Tuning a minibinder against a DUF4325 domain protein

The starting design is a 90-residue helical minibinder that lays its first and third helices against the target, a DUF4325 domain-containing protein from Gammaproteobacteria. All structures and outcomes here are computed predictions, and none comes from an experiment.

Target sequence: MNTIKVYDLTGRNAISMQKGDKIYQILIENIMEKQKTILDFKDVSLFASPFFNAAIGHLLKDITIDELLIYMEPTNLNDTGKELLNLVISNALSFYSEKENKSE

Starting design: MNFDEFMKFIEDFLADIIIDLRKILKKNDIESLFKAIKGIKVFEKLIDEYFEKLPSKNEEELRFYFRSIKTELKAFKKILKKHRKKIKKK

Modelled complex:
Amino acid sequence: MNTIKVYDLTGRNAISMQKGDKIYQILIENIMEKQKTILDFKDVSLFASPFFNAAIGHLLKDITIDELLIYMEPTNLNDTGKELLNLVISNALSFYSEKENKSE
Amino acid sequence: MNFDEFMKFIEDFLADIIIDLRKILKKNDIESLFKAIKGIKVFEKLIDEYFEKLPSKNEEELRFYFRSIKTELKAFKKILKKHRKKIKKK
Repeated sequence: MNTIKVYDLTGRNAISMQKGDKIYQILIENIMEKQKTILDFKDVSLFASPFFNAAIGHLLKDITIDELLIYMEPTNLNDTGKELLNLVISNALSFYSEKENKSE
Repeated sequence: MNFDEFMKFIEDFLADIIIDLRKILKKNDIESLFKAIKGIKVFEKLIDEYFEKLPSKNEEELRFYFRSIKTELKAFKKILKKHRKKIKKK
């Protein structure tokens, strides 16, 4: 089990795709090793979709929602962050499920 | 403008509008509310036009990010319009 202090990577504002990509790389490596990761959002107050799209939405290209829920747990996420994360996950599931349905 | 500059442009706008949205919802400032809605609509048009010119516009990952950003902007407009109705009921 691994814990990441998101504040150490983003500061107060989790906005950028670049910082989301850093979290994505950690998450995908840990998932391949079957290790759960806790994302600790303490002191992170402002969120925008480029961050969550890159960090978490991108995972749903290659893993299922069930796998995401097993291997990633957000903690200390404020209400607006929770709402945005749910939106990003919903968008990713819709987007990538549409692509999966085109399988031959 | 290249993709990295485009994403930074979007990120800067999102940060600004999220801060403005918090202020508008707290203070019930109808003028700022109207400017925010108009600003989002103008921004949506700008990023649509720029995205269509990107050489990489058909890459799956970029299409996902852009679709998600537009959904977020639409949600902001819905929040502002709902709040405007509450202000008008007074």

On the binder's first helix, Glu11 hydrogen bonds to the backbone of target Met17, while Leu14 and Ile18 cover target Leu46, Ala48 and Pro50. On the third, Phe64 lies among target Asn53, Gly57, Asn91, Ala92, Phe95 and Tyr96, and Glu72 hydrogen bonds to target Ser49. Each candidate changes binder residues in the current lead, initially this design, and is compared with that lead.

Problem: What happens with Ile18→Leu, Arg22→Ile and Glu60→Asp together?

Solution: The candidate comes out far behind in the prediction. Leu18 only grazes the target loop, and Ile22 cannot make arginine's hydrogen bond to the backbone of target Ser45. The shorter Asp60 leaves target Phe95 and Tyr96 and switches its salt bridge from target Lys61 to Lys99. Both helices lose contacts, so no single change can be blamed.

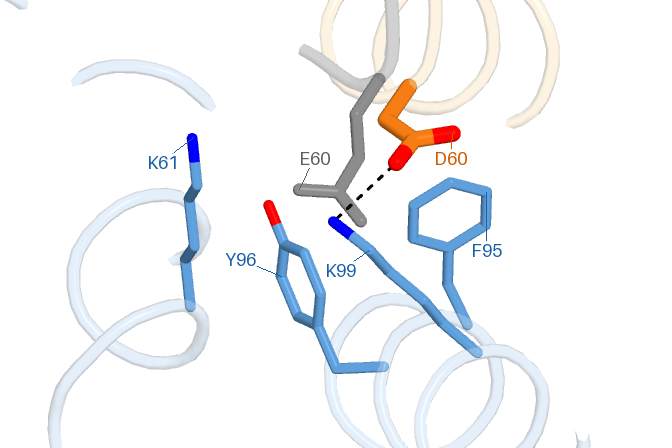
Glu60→Asp near target Lys61, Phe95, Tyr96 and Lys99, with the old side chain gray, the new one orange and target residues blue. Dashes in these pictures mark polar contacts in a single prediction; the description keeps to bonds found in a majority of the models.

Problem: How does Phe64→Ile fare on the third helix?

Solution: It is computed to be favorable and becomes the current lead. Isoleucine keeps target Ala92, Phe95 and Tyr96 but gives up Asn53, Gly57 and Asn91. Binder Tyr65 gains target Pro50, though Ile18 loses its loop contacts. A smaller hydrophobic side chain may let the helix seat more comfortably.

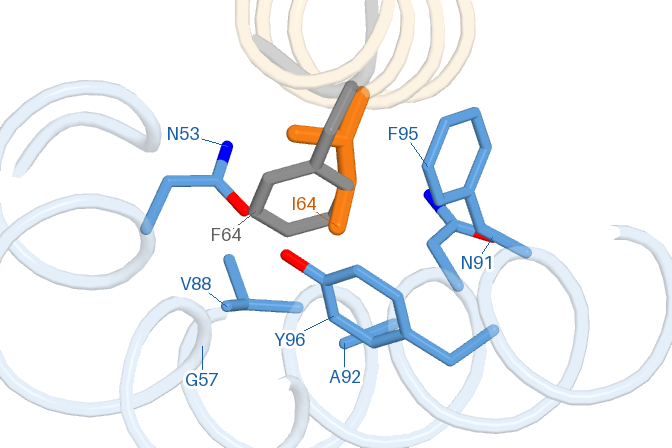
Phe64→Ile among target Asn53, Gly57, Ala92, Phe95 and Tyr96.

Problem: What does Glu72→Gln do beside the target's Ser49?

Solution: The predicted effect is negative. Glutamine still touches target Ala48 and Leu84 and bonds to the backbones of Phe47 and Ser49, but the bond to the Ser49 side chain disappears. That loss may matter, as may binder Arg22 coming close to the like-charged target Arg12.

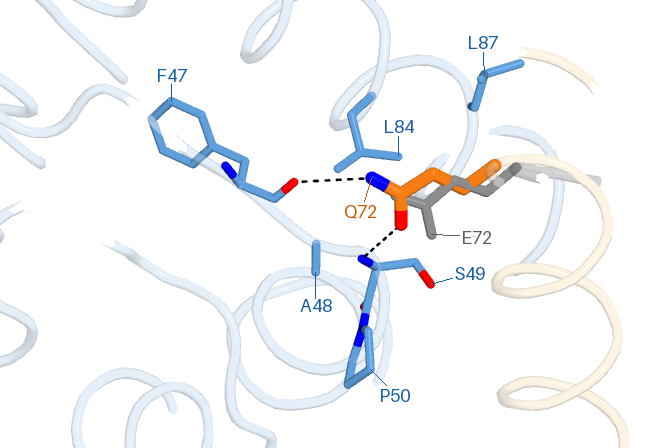
Glu72→Gln with target Phe47, Ala48, Ser49 and Leu84.

Problem: What about Ile64→Phe with Ile69→Val?

Solution: This pair comes out behind in the prediction. Phe64 regains target Asn53 and Gly57, while Val69 and binder Met7 both lose target Pro50. The result agrees with the earlier preference for isoleucine at 64, although valine's share is not isolated.

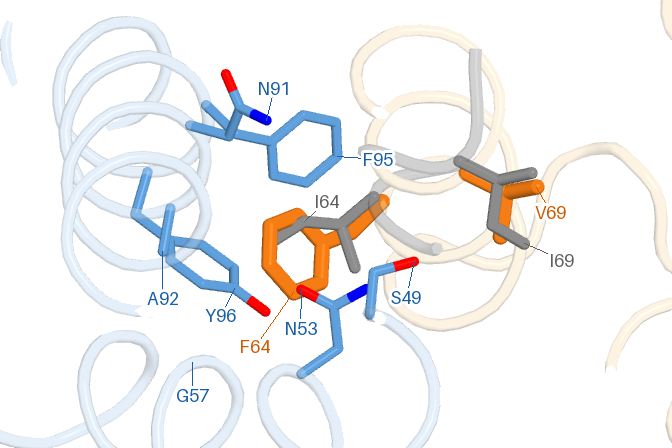
Ile64→Phe and Ile69→Val near target Ser49, Asn53, Ala92 and Phe95.

Problem: How do Arg22→Gly, Ile64→Met and Ile69→Pro work together?

Solution: The combination is computed to be unfavorable. Met64 keeps isoleucine's partners, but Gly22 gives up target Ser45 and Leu46, and Pro69 shifts from target Pro50 to Ser49. Glycine and proline also tend to destabilize helices, which may add to the cost.

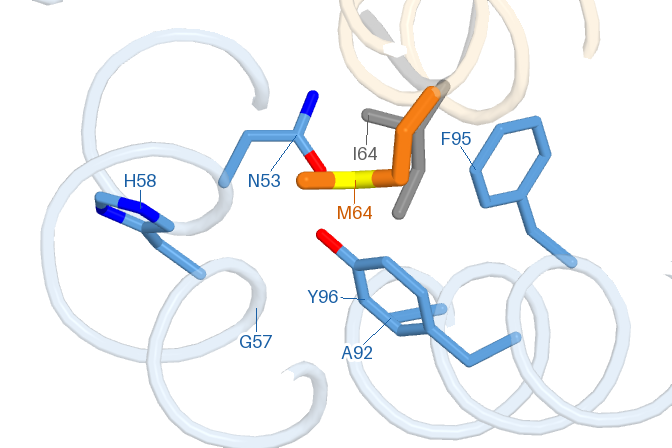
Ile64→Met beside target Ala92, Phe95 and Tyr96.

Problem: What follows from Glu61→Tyr and Glu72→His?

Solution: The predicted effect is strongly negative, and the binder has no reliable placement. In the current lead, Glu61 forms a salt bridge with target Lys61, and Glu72 bonds to target Ser49. Tyrosine cannot supply that charge, and histidine's ring may not reproduce those bonds.

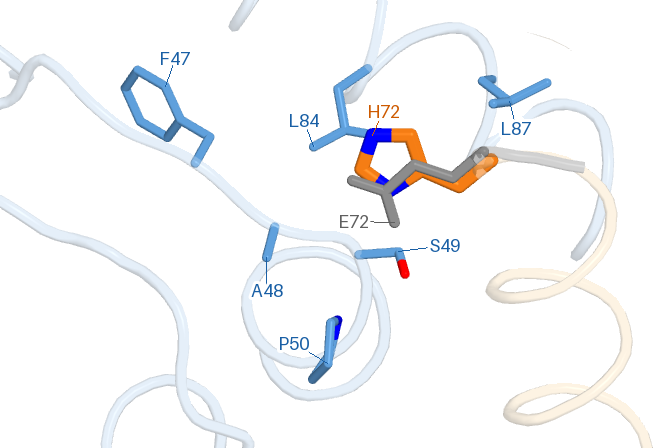
Glu72→His near target Ala48, Ser49 and Leu84.

Problem: Where do Ala15→Leu, Ile69→Tyr and Glu72→Trp take the design?

Solution: It falls far behind in the prediction, with no trustworthy complex to inspect. Ala15 only brushed target Ile15, whereas Ile69 and Glu72 sat against target Pro50 and Ser49. Large aromatic rings might crowd that patch, but the changes cannot be separated here.

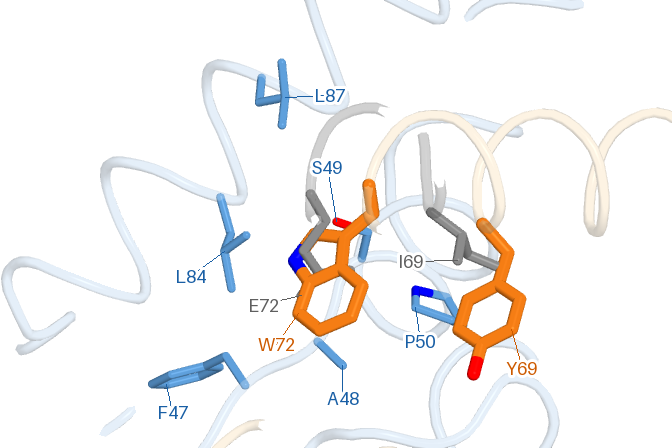
Glu72→Trp and Ile69→Tyr around target Ala48, Ser49, Pro50 and Leu84.

Problem: What is the effect of Glu11→Arg with Ile69→Met?

Solution: The pair is computed to be very unfavorable, and its position on the target is uncertain. Glutamate is well suited to accepting a hydrogen bond from the backbone of target Met17, while arginine's side chain is a donor. That mismatch is a plausible cause, though Met69 also replaces a residue resting on target Pro50.

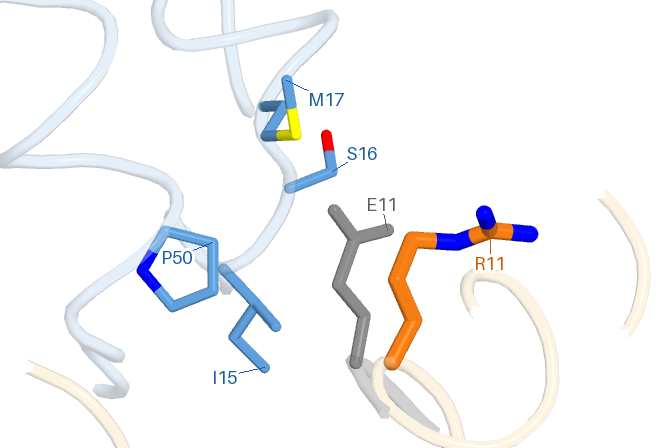
Glu11→Arg, overlaid on the earlier design's pose, with target Ile15, Ser16, Met17 and Pro50.

Problem: How does Thr71→Val do against the target's Leu87?

Solution: It comes out behind in the prediction. Valine touches target Leu87 just as threonine did, and binder Arg67 even gains a hydrogen bond to target Asn91. The contacts do not explain the decline.

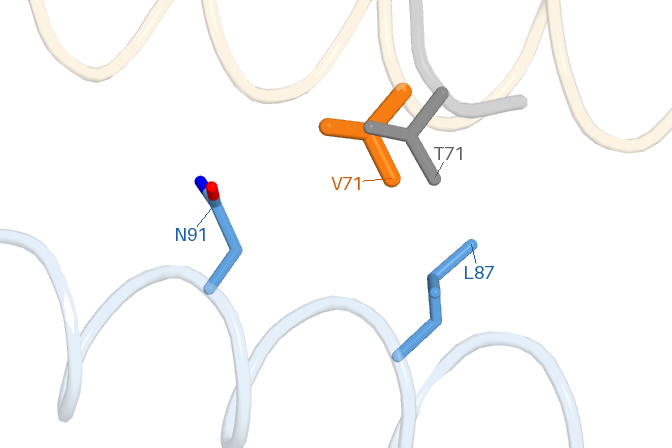
Thr71→Val beside target Leu87 and Asn91.

Problem: What does Leu14→Phe do on the first helix?

Solution: This single change has a large negative predicted effect and leaves no dependable binding arrangement. Leucine rested on target Ala48 and Pro50. Phenylalanine is hydrophobic too, so the likely trouble is a broad, rigid ring in a snug space.

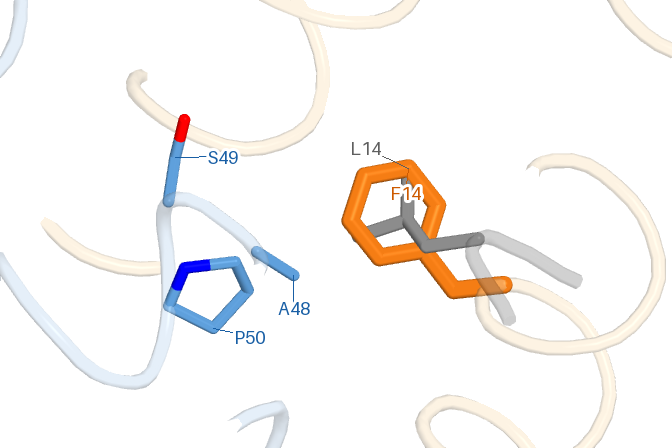
Leu14→Phe next to target Ala48, Ser49 and Pro50.

Problem: What happens when Ile69→Val and Glu72→Gln are combined?

Solution: The pair comes out ahead in the prediction, and both changes enter the current lead. Val69 stays on target Pro50, and Gln72 bonds to both the backbone and side chain of target Ser49. Binder Arg67 gains target Asn91, although Phe3 and Met7 lose some packing. Since Gln72 alone fell behind, the smaller neighbor at 69 may be what lets it settle.

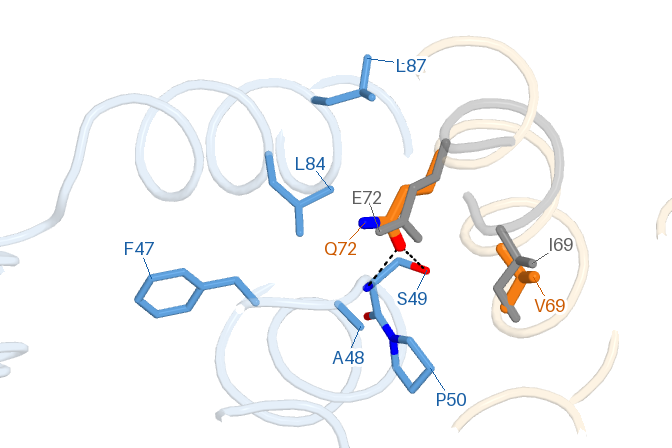
Glu72→Gln and Ile69→Val with target Ala48, Ser49, Pro50 and Leu84.

Problem: How do Met7→Lys, Ala15→Leu and Ser68→Ala fare?

Solution: The predicted effect is positive, and this candidate becomes the current lead. Lys7 still leans on target Met17, and Leu15 turns a glancing touch on target Ile15 into real packing. Ala68 keeps the backbone bond to target Ser49 and the contact with Asn53, while binder Arg22 loses its bond to the target Ser45 backbone. Added hydrophobic contact and alanine's preference for helices could both help, but neither is tested alone.

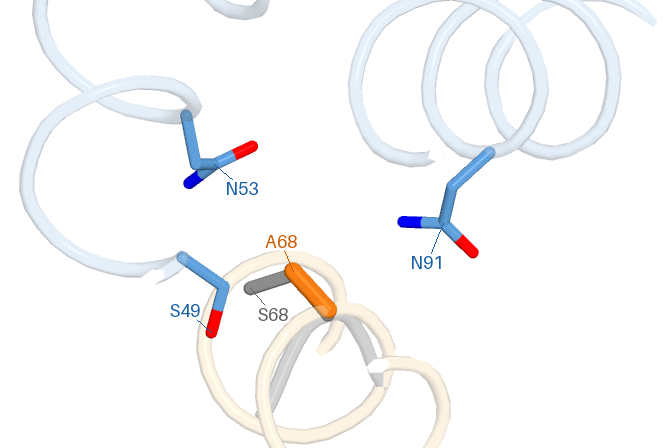
Ser68→Ala near target Ser49, Asn53 and Asn91.

Problem: What comes of Gln72→Val?

Solution: It is computed to be highly unfavorable, with no convincing placement. Valine is too short to match glutamine's reach across target Ala48, Ser49 and Leu84, and its side chain cannot hydrogen bond. This isolated change suggests that position 72 needs length and a polar tip.

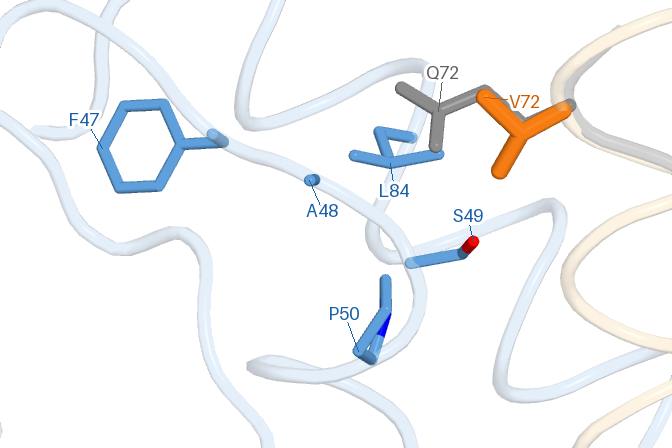
Gln72→Val, overlaid on the earlier design's pose, near target Ala48, Ser49 and Leu84.

Problem: What about Ile18→Asp, Arg67→Lys and Val69→Asn?

Solution: The candidate lands far behind in the prediction, its docking unresolved. Polar groups replace the hydrophobic side chains that covered target Leu46, Ala48 and Pro50. Lysine keeps the charge that paired with target Glu98 but may not match arginine's bonds to target Asn91 and Ser94. Any of these could contribute.

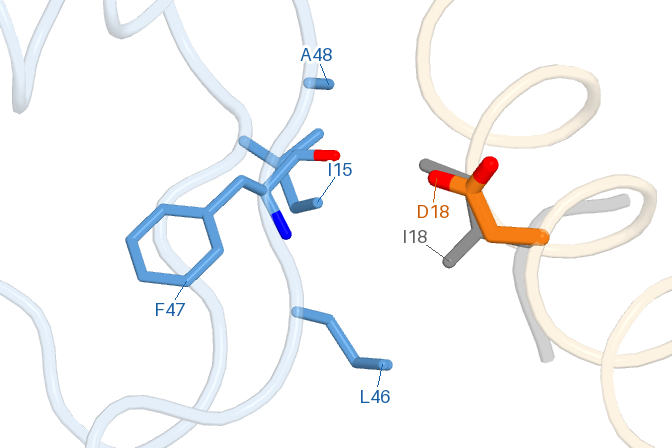
Ile18→Asp, overlaid on the earlier design's pose, by target Leu46, Phe47 and Ala48.

Problem: How does Glu60→Gln affect the design?

Solution: The predicted effect is about neutral, so the current lead stays. Glutamine loses the salt bridge to target Lys61 but still lies against target Phe95 and Tyr96. The charge appears dispensable when the side chain's reach is preserved.

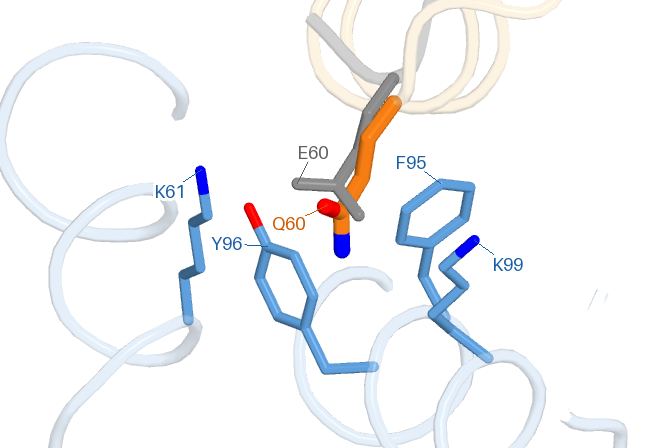
Glu60→Gln with target Lys61, Phe95, Tyr96 and Lys99.

Problem: What do Arg22→Phe, Glu61→Ile and Arg63→Leu bring?

Solution: Together they are computed to be unfavorable. Phe22 touches target Leu46 and Thr80 but drops the hydrogen bond to Ser45. Ile61 and Leu63 keep their respective contacts with target Met17 and Phe95. Trading charged residues for oily ones adds little packing here, perhaps too little to repay the lost polar chemistry.

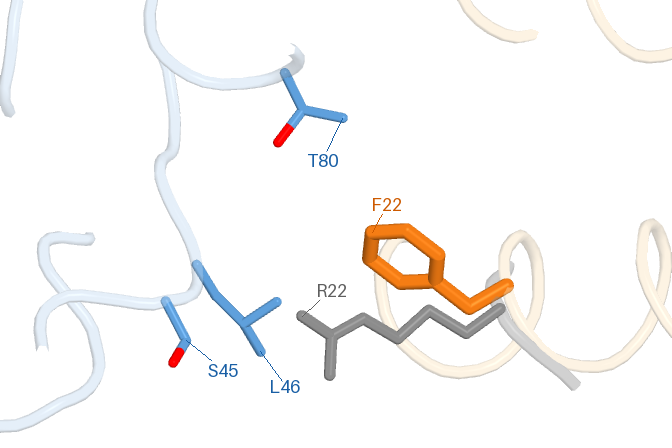
Arg22→Phe near target Ser45, Leu46 and Thr80.

Problem: How does the design respond to Lys7→Arg, Glu11→Tyr and Arg22→Ile?

Solution: The predicted effect is sharply negative, and no reliable complex emerges. Lys7 lay against target Met17, Glu11 bonded to that residue's backbone, and Arg22 bonded to target Ser45. Losing the carboxylate at 11 is again a suspect, though the other changes cloud the verdict.

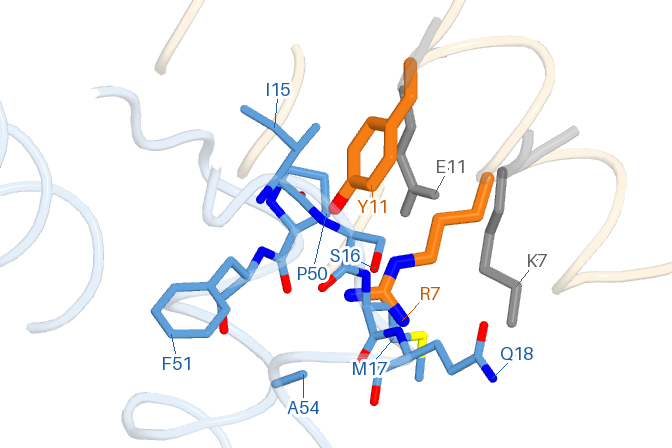
Glu11→Tyr and Lys7→Arg, overlaid on the earlier design's pose, around target Ile15, Ser16, Met17 and Pro50.

Problem: What results from Glu11→Ile, Arg67→Thr and Val69→Gln?

Solution: This set comes out far behind in the prediction, without a credible placement. Isoleucine's side chain cannot bond to the target Met17 backbone, threonine cannot form the salt bridge to target Glu98, and glutamine puts a polar group where valine met target Pro50. The damage may be shared.

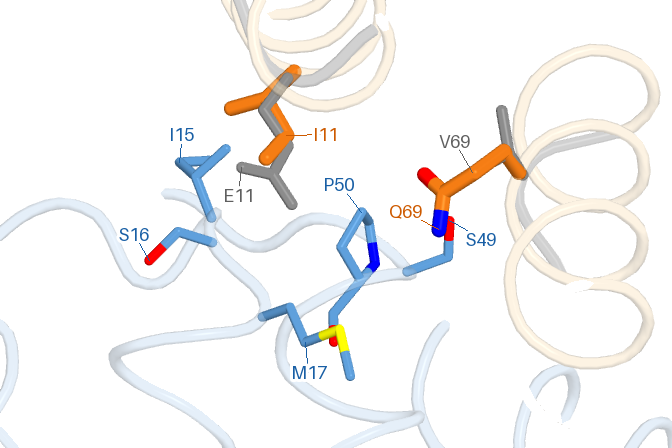
Glu11→Ile and Val69→Gln, overlaid on the earlier design's pose, near target Ser16, Met17, Ser49 and Pro50.

The best design overall carries Met7→Lys, Ala15→Leu, Phe64→Ile, Ser68→Ala, Ile69→Val and Glu72→Gln. It comes out far ahead of the start in the prediction, with a confidently modelled interface.

Final design: MNFDEFKKFIEDFLLDIIIDLRKILKKNDIESLFKAIKGIKVFEKLIDEYFEKLPSKNEEELRIYFRAVKTQLKAFKKILKKHRKKIKKK

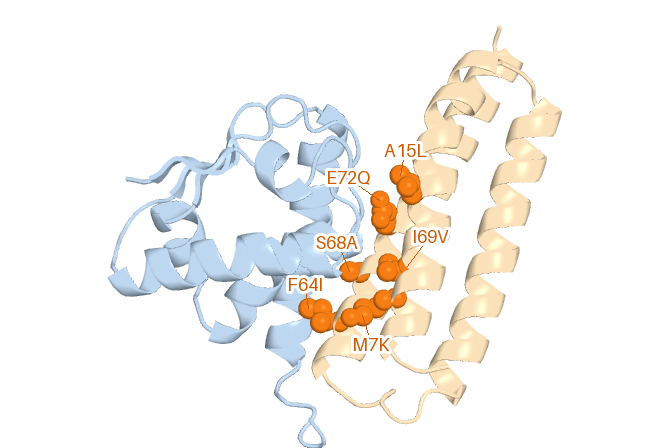
The whole final complex, with the target pale blue, the binder pale orange and side chains that differ from the start as orange spheres.

The predictions favor a close hydrophobic fit over the target's Leu46, Ala48 and Pro50, supplied by binder Leu14, Ile18 and Val69. They also favor isoleucine over phenylalanine at binder position 64, against target Phe95. Lys7, Leu15 and Ala68 are supported as a group.

Around that packing, the predictions favor well-placed polar side chains. Binder position 72 needs one long enough to bond to target Ser49, with glutamine preferred only alongside Val69. Glu11 at the target Met17 backbone, Arg22 at target Ser45 and Arg67 at target Asn91, Ser94 and Glu98 look worth keeping, though each was replaced only in combination with other changes. Binder position 60 accepts either glutamate or glutamine.

The clearest things to avoid in the binder are phenylalanine at 14 and valine at 72, with a milder predicted penalty for valine at 71. Combinations that put rings at 69 or 72, or polar groups at 18 or 69, are also computed to be unfavorable.